# Side-chain replacements in a minibinder for an ABC transporter permease

The target is an ABC transporter permease from *Priestia megaterium*.

Target sequence: MRMNKIDRHKERMITIKKDGVYSLVATIGFLPNDTTVDYRARVEIRVNGTAVIAIDNDFFGGNTIFVNVVSVSTIYNLEKGDRVEVFAESNVDGTIVTTENVSHFEAARFPSPSE

Starting minibinder: MEEEEEFDLEGSEEAFRRIRSLMGEKQKVKEELEKAQEEGDYEKVEEKQYQLKVIRRLITELMKNQPEYYRI

Folding the sequences together gives this model.
């Protein structure tokens, strides 16, 4: 199985500059090569290549001619130097839509009272 | 002051609480969606998908108003 991602390491991964509590949202637009089949898409947020801190799977019916959007969100305590990445996977071949209105990774830092 | 973000602890704490609440609601709606899918209740599936879209937009609007908002 192969899935195109938003694939420049700089755009797909961030290195955390300040300790804090982060709200994280990853949104991935996916367009299957064959629009007549049912499929699934999975999006994950990972920290340091090893910890999956958010995951969601969505199922889509065939005959969709529009880009389908899979989104995952979480709140997580992150430390300076943490690397946060978005991974996407599907059971079918397709394209991740790279326009900034469709696929993006967003973060907001809140000062952490516990730190 | 008007050209630089002003740190507003009360506003930031309120936004954080609302985001946490919205993420909890998102999880609840997601579970309802999964149940509707298993039951084949596609009117409910469509309703829950729309609710998730609205919740996501609310979360991201609150995030965009924070002084330390980043988009990658």
């Amino acid at each position: 199985m192969r899935m195109n991602k938003i694939d420049r390491h700089k755009e797909r991964m961030i290195t955390i500059k300040k300790d804090g509590v982060y709200s994280l949202v990853a949104t991935i637009g996916f367009l299957p090569n064959d629009t007549t089949v049912d499929y699934r898409a999975r999006v994950e947020i990972r920290v340091n290549g090893t910890a999956v801190i958010a995951i969601d799977n969505d199922f889509f019916g065939g005959n969709t001619i529009f880009v389908n959007v899979v989104s995952v969100s979480t709140i997580y305590n992150l430390e300076k130097g943490d690397r946060v990445e978005v991974f996407a996977e599907s059971n079918v071949d397709g394209t991740i839509v790279t326009t900034e209105n469709v696929s993006h990774f967003e973060a907001a830092r809140f000062p952490s009272p516990s730190e | 002051m008007e050209e630089e973000e002003e740190f507003d602890l009360e506003g930031s704490e309120e936004a954080f609480r609302r985001i946490r609440s919205l993420m909890g609601e998102k999880q609840k709606v997601k579970e309802e969606l999964e149940k509707a899918q298993e039951e084949g209740d596609y009117e409910k599936v469509e309703e829950k998908q729309y609710q998730l879209k609205v919740i996501r937009r609310l979360i991201t609007e609150l995030m965009k108003n924070q002084p330390e908002y980043y988009r990658i």

All structures and binding effects here are computed predictions that experiments would have to confirm.

## F7W/Q66L

The binder's loop residue Phe7 has no lasting target contact, while Gln66, in another loop, rests against the target's Ala108 and Phe110. This variant badly underperforms the starting design, our baseline, in silico. No reliable bound structure emerges, and either the bulkier tryptophan or the loss of glutamine's polar amide could be responsible.

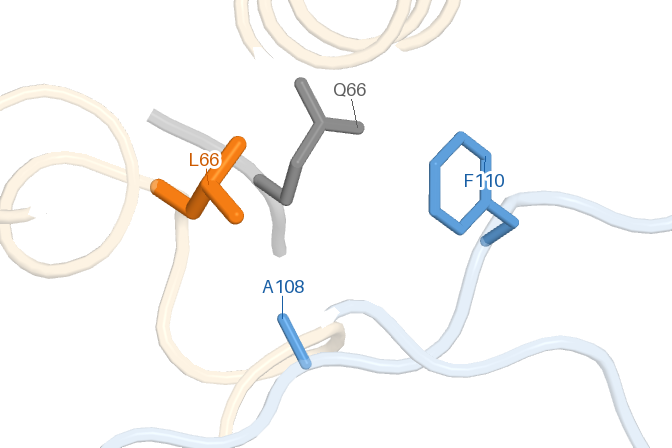
Q66L near the target's Ala108 and Phe110, with the old side chain gray, the new one orange and target residues blue. In every panel, a dashed line is a polar contact in that particular model; the text goes by what most predictions agree on, which may be fewer bonds.

## A15G/M63F

Ala15, in the binder's first helix, grazes the target's Phe110. Met63, in the second, nestles among the target's Ser23, Val25, Glu106, Ala107 and Ala108. Predicted affinity falls sharply, and the binder's placement becomes uncertain. Glycine may loosen the helix, or a rigid ring may not fit where flexible methionine does.

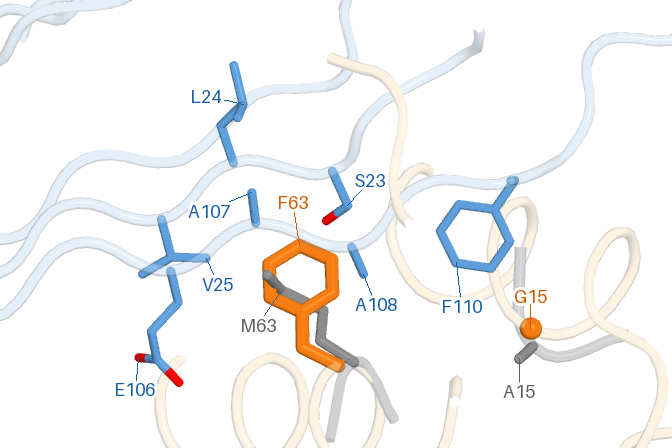
M63F and A15G laid onto the earlier pose, near target residues including Val25, Ala108 and Phe110.

## Y69L

Tyr69, in the binder's strand, lies against the target's Glu106 and hydrogen bonds to it. Computed binding goes down steeply, leaving no dependable complex. Leucine has neither a hydroxyl nor an aromatic ring, so tyrosine's particular fit to Glu106 probably matters.

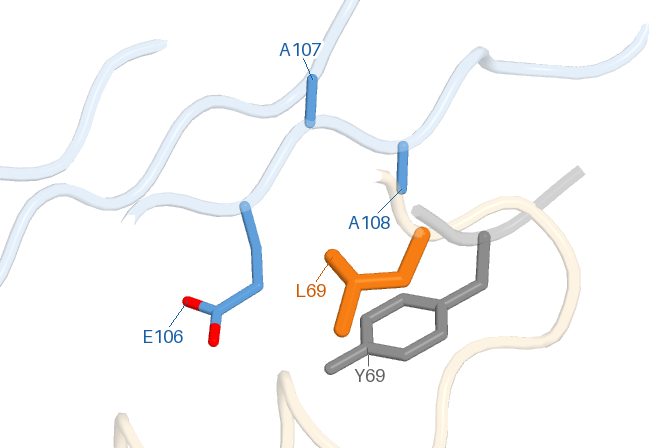
Y69L beside the target's Glu106, Ala107 and Ala108.

## F7L

The binder's Phe7, which makes no steady contact, becomes leucine. Predicted affinity holds about level, and the baseline stays. Leucine does not engage the target either, suggesting that the ring is dispensable here.

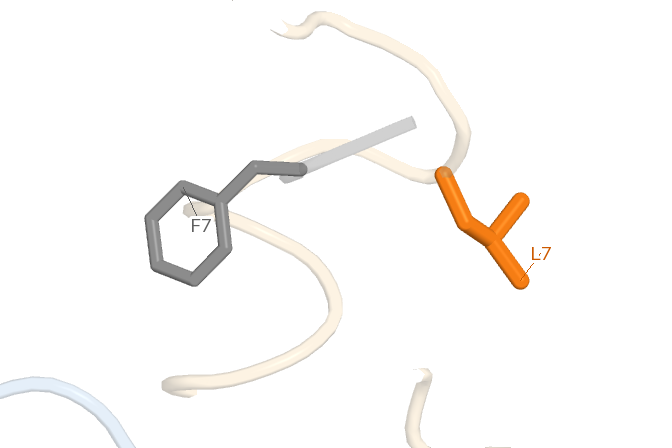
F7L with the old binder laid onto the new pose, and no target residue close enough to draw.

## F16L

Phe16, in the first helix, presses against a hydrophobic patch formed by the target's Val21, Ile75 and Phe110. The variant outperforms the baseline in silico and takes its place.

Leu16 keeps Ile75 and Phe110 but gives up Val21, and the binder's Met23 loses touch with the target's Ser73. These losses don't explain the gain, though a smaller hydrophobic side chain may sit more comfortably.

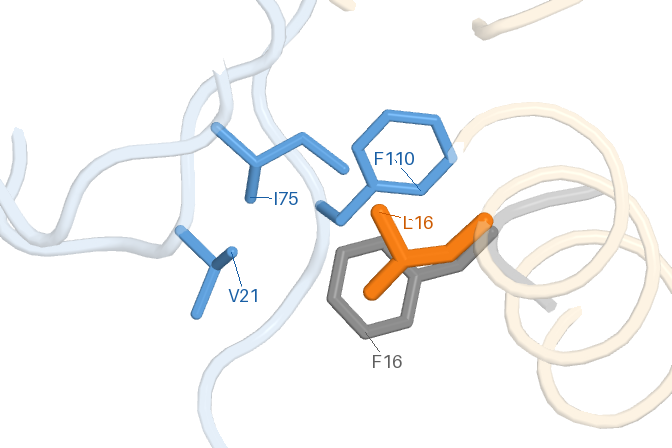
F16L against the target's Val21, Ile75 and Phe110.

## L16R/E34K

Both positions lie in the first helix, where Leu16 meets the target's Ile75 and Phe110 and Glu34 has no regular partner. Computed binding goes down, so Leu16 stays.

Arg16 touches Val21 and Phe110 but not Ile75, Lys34 finds no partner, and the binder's Arg71 slips away from the target's His104. A charge on the hydrophobic patch is a plausible cost, although the charge reversal at 34 could contribute.

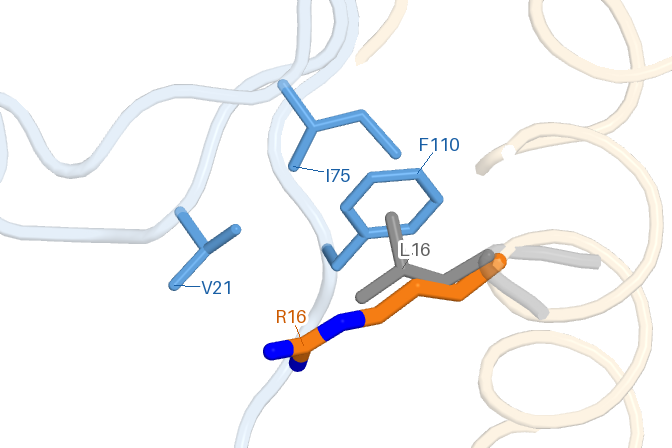
L16R near the target's Val21, Ile75 and Phe110.

## M23A/M63V

The binder's Met23 reaches from the first helix to the target's Thr74 and Ile75, while Met63 occupies the site around Val25 and Ala108. Predicted affinity falls a long way, with no trustworthy binding arrangement. Shortening both methionines may leave gaps beneath the helices, but their shares cannot be separated.

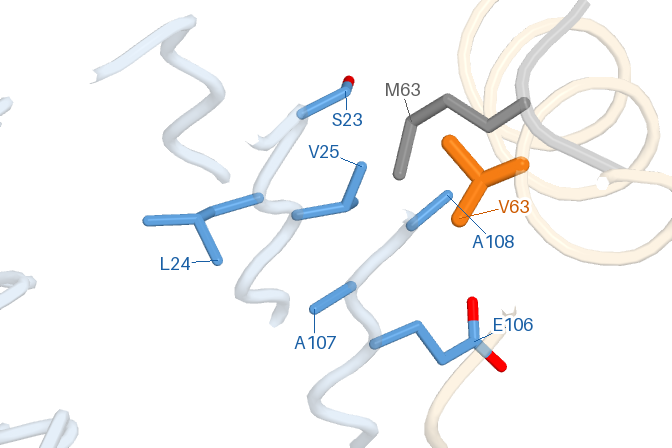
M63V among the target's Ser23, Val25 and Glu106 through Ala108.

## M63L/Q66R

These binder residues both touch the target's Ala108, with Met63 also reaching Ser23 and Val25, and Gln66 reaching Phe110. The pair underperforms heavily in silico, and the complex cannot be modelled with confidence. Leucine preserves hydrophobic character, so the long, charged arginine beside Phe110 is a suspect, though it is not tested alone.

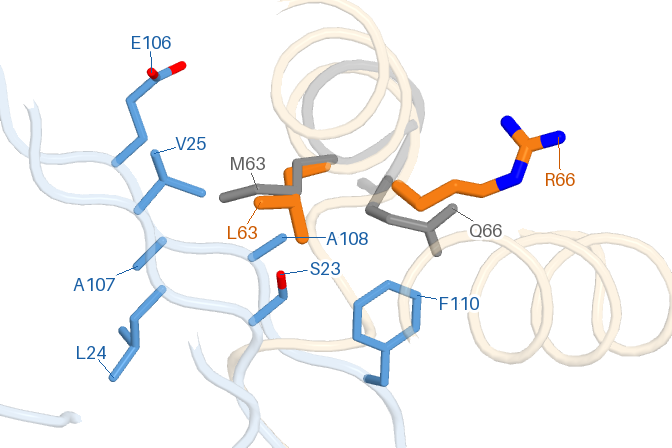
M63L and Q66R laid onto the earlier pose, near target residues including Val25, Ala108 and Phe110.

## S12L/E68P

Ser12, in the first helix, brushes the target's Phe110 and Pro111. The binder's loop residue Glu68 forms salt bridges with the target's Lys18 and Arg109, and bonds backbone to backbone with Arg109.

Computed binding goes down drastically, and no convincing complex remains. Proline lacks both the negative charge and a backbone NH, which could disrupt this anchor. Leucine might also crowd position 12.

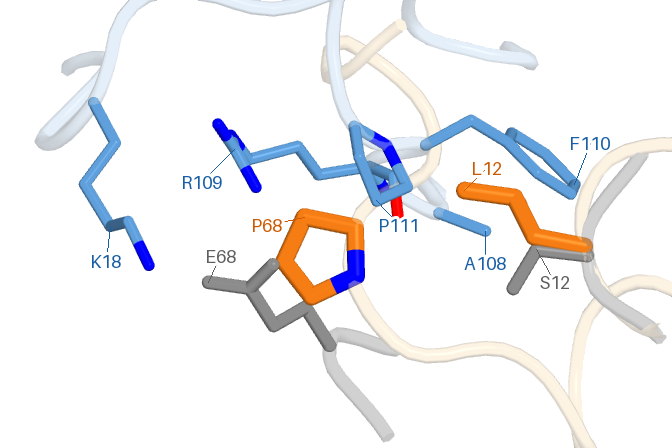
E68P and S12L laid onto the earlier pose, near the target's Lys18 and Ala108 through Pro111.

## M63I/E68Q

The binder's Met63 fills its site beside the target's Val25 and Ala107, and Glu68 pairs with the target's Lys18 and Arg109. Predicted affinity falls markedly, leaving the binding mode unresolved. Neutral glutamine cannot form salt bridges, and isoleucine branches close to the backbone where methionine is slender. Either could be the problem.

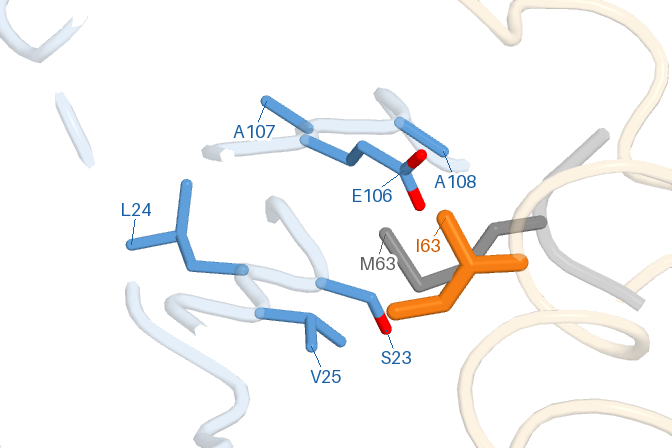
M63I near the target's Ser23, Val25 and Glu106 through Ala108.

## K26R/Q37L

Along the first helix, Lys26 hydrogen bonds to the target's Ser73 and the backbone of Ser71, and Gln37 to the backbone of Phe59. Computed binding is essentially unchanged, and neither replacement is kept.

Arg26 retains the Ser71 bond and exchanges Ser73 for a salt bridge with the target's Asp56. Leu37 swaps a hydrogen bond for nonpolar contact with Phe59. The trades may roughly cancel.

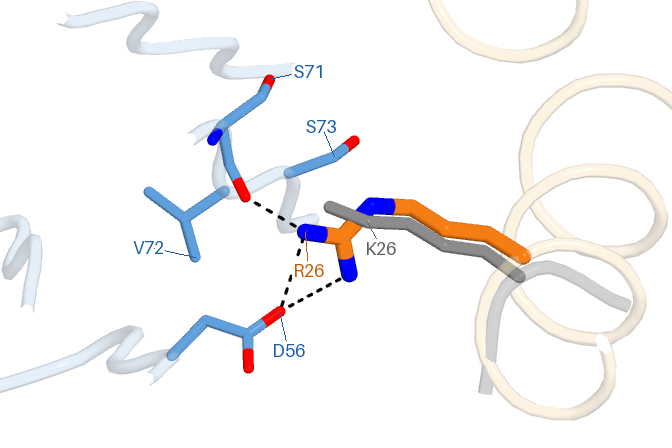
K26R near the target's Asp56, Ser71, Val72 and Ser73.

## M63D

Here the binder's Met63 changes alone, in its site lined by the target's Ser23, Val25 and Glu106 through Ala108. The variant underperforms severely in silico and has no credible docked position. Short, charged aspartate probably fails to cover the nonpolar surface and may repel Glu106.

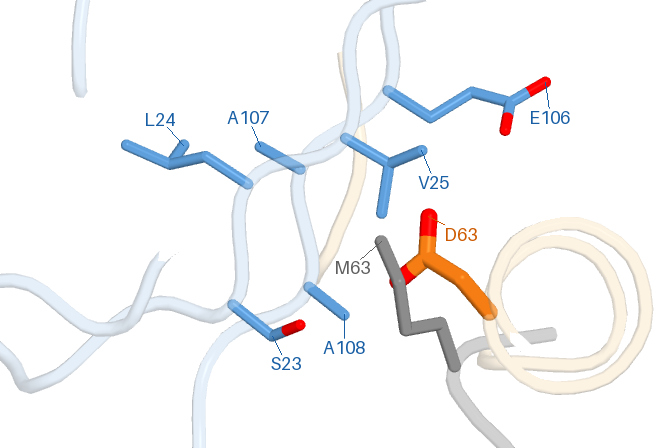
M63D near the target's Ser23, Val25 and Glu106 through Ala108.

## Y69K

The binder's Tyr69, which leans on and hydrogen bonds to the target's Glu106, becomes lysine. Predicted affinity falls dramatically, and the binder is no longer reliably placed. Lysine could in principle pair with glutamate, yet it fares poorly, as leucine does. Tyrosine's combination of ring and hydroxyl seems to be what counts.

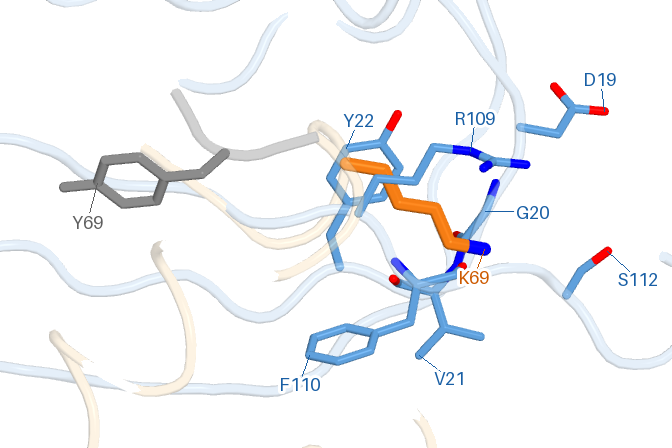
Y69K laid onto the earlier pose, with the target's Asp19 through Tyr22, Arg109, Phe110 and Ser112.

## Y70E

Tyr70, in the binder's strand, touches the target's Ala107 and shares a backbone hydrogen bond with it. In silico, the variant roughly matches the baseline and is not adopted.

Glu70 loses the side-chain contact but keeps the backbone bond, probably this position's main contribution. Elsewhere, the binder's Arg56 gains the target's Val25, and its Ile72 shifts from the target's Ile14 to Met13.

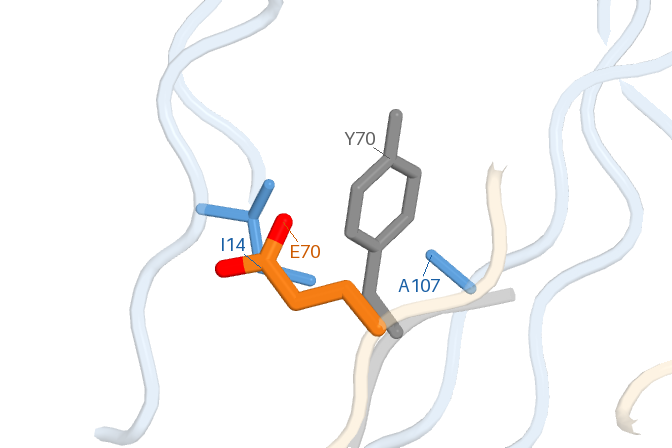
Y70E near the target's Ile14 and Ala107.

## E34L

Glu34 sits in the first helix without a consistent target partner. With leucine there, computed binding scarcely moves, and the baseline stands. Leu34 only skims the target's Phe59, apparently too lightly to matter.

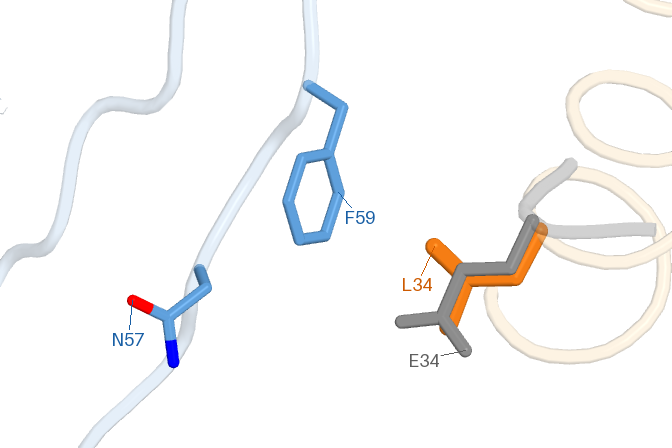
E34L near the target's Asn57 and Phe59.

## Q49R/T60I

In the binder's second helix, Gln49 lightly touches the target's Phe59 and Phe60, while Thr60 sits against the target's Val25 and Glu106. Predicted affinity rises, and both replacements join the baseline.

Arg49 forms a salt bridge with the target's Asp58, hydrogen bonds to the Phe59 backbone and lies against Phe60. Ile60 keeps threonine's partners while offering Val25 a more hydrophobic surface. The binder's Met23 also regains Ser73, and its Arg56 meets Val25. Both replacements make chemical sense, but neither can take sole credit.

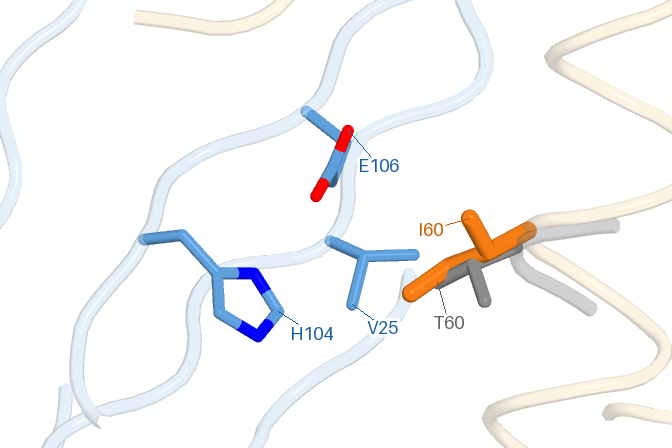
T60I near the target's Val25, His104 and Glu106.

## M63L

Leucine is now tried alone on the updated baseline, where the binder's Met63 still contacts the target's Ser23, Val25 and Glu106 through Ala108. Computed binding stays about the same, so methionine remains.

Leu63 keeps those partners except Val25. The binder's Leu9 picks up the target's Pro111, while its Met23 loses Ser73. This tolerance points toward Q66R as the trouble in M63L/Q66R, although the baseline has since changed.

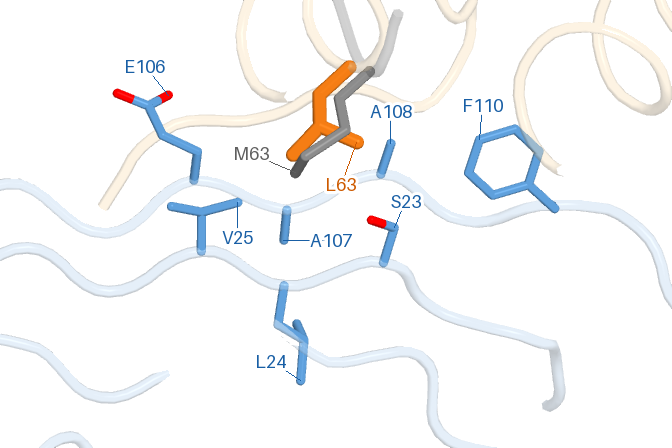
M63L among target residues including Ser23, Val25, Glu106 and Ala108.

## L9Y/I72V

Leu9, early in the first helix, has no persistent contact in the baseline. Ile72 ends the binder's strand, touching the target's Ile14 and Phe105 and bonding to the Phe105 backbone. The variant outperforms the baseline in silico and is carried forward.

Tyr9 lies along the target's Pro111, Ser112 and Pro113, a sensible match because aromatic rings often stack well against proline. Val72 preserves isoleucine's contacts and adds the target's Arg12. Either replacement, or both, may account for the gain.

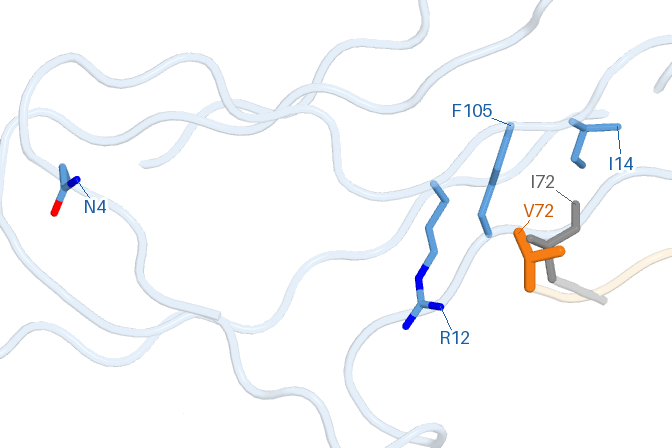
I72V near the target's Asn4, Arg12, Ile14 and Phe105.

## The design with L9Y/F16L/Q49R/T60I/I72V

This combination is the best overall, with a confidently modelled interface and predicted affinity far above the start.

Final sequence: MEEEEEFDYEGSEEALRRIRSLMGEKQKVKEELEKAQEEGDYEKVEEKRYQLKVIRRLIIELMKNQPEYYRV

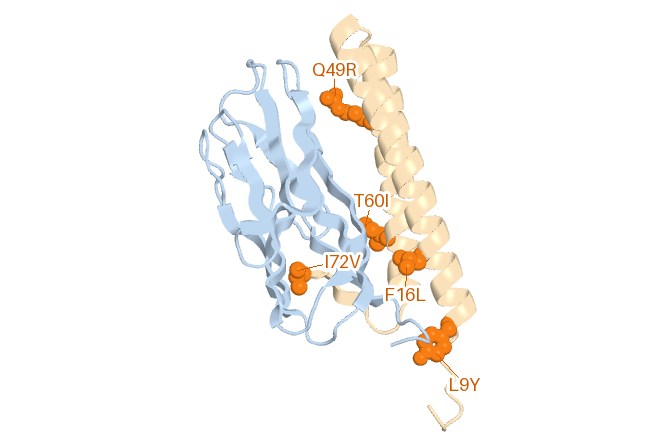
The final complex, with the target pale blue, the binder pale orange and side chains that differ from the start as orange spheres.

## What this target wants

The predictions favor a binder whose residues 68 to 72 pair with the target's strand from Phe105 to Arg109. The clearest side-chain preference there is Tyr69 against Glu106. Glu68 suits Lys18 and Arg109, while position 70 appears to act mainly through its backbone.

The helices supply hydrophobic cover. Binder position 63 favors methionine or leucine, Ile60 meets Val25, and Leu16, Ile19 and Met23 gather around the target's Ile75 and Phe110. Positive side chains at binder positions 26, 30 and 49 complement the target's Asp56 and Asp58, and Tyr9 extends the interface to Pro111 through Pro113.

The predictions most clearly disfavor aspartate at 63 and leucine or lysine at 69. With less certainty, because they appear only in pairs, they also argue against phenylalanine, valine or isoleucine at 63, arginine at 16, alanine at 23, and replacing Gln66 or Glu68.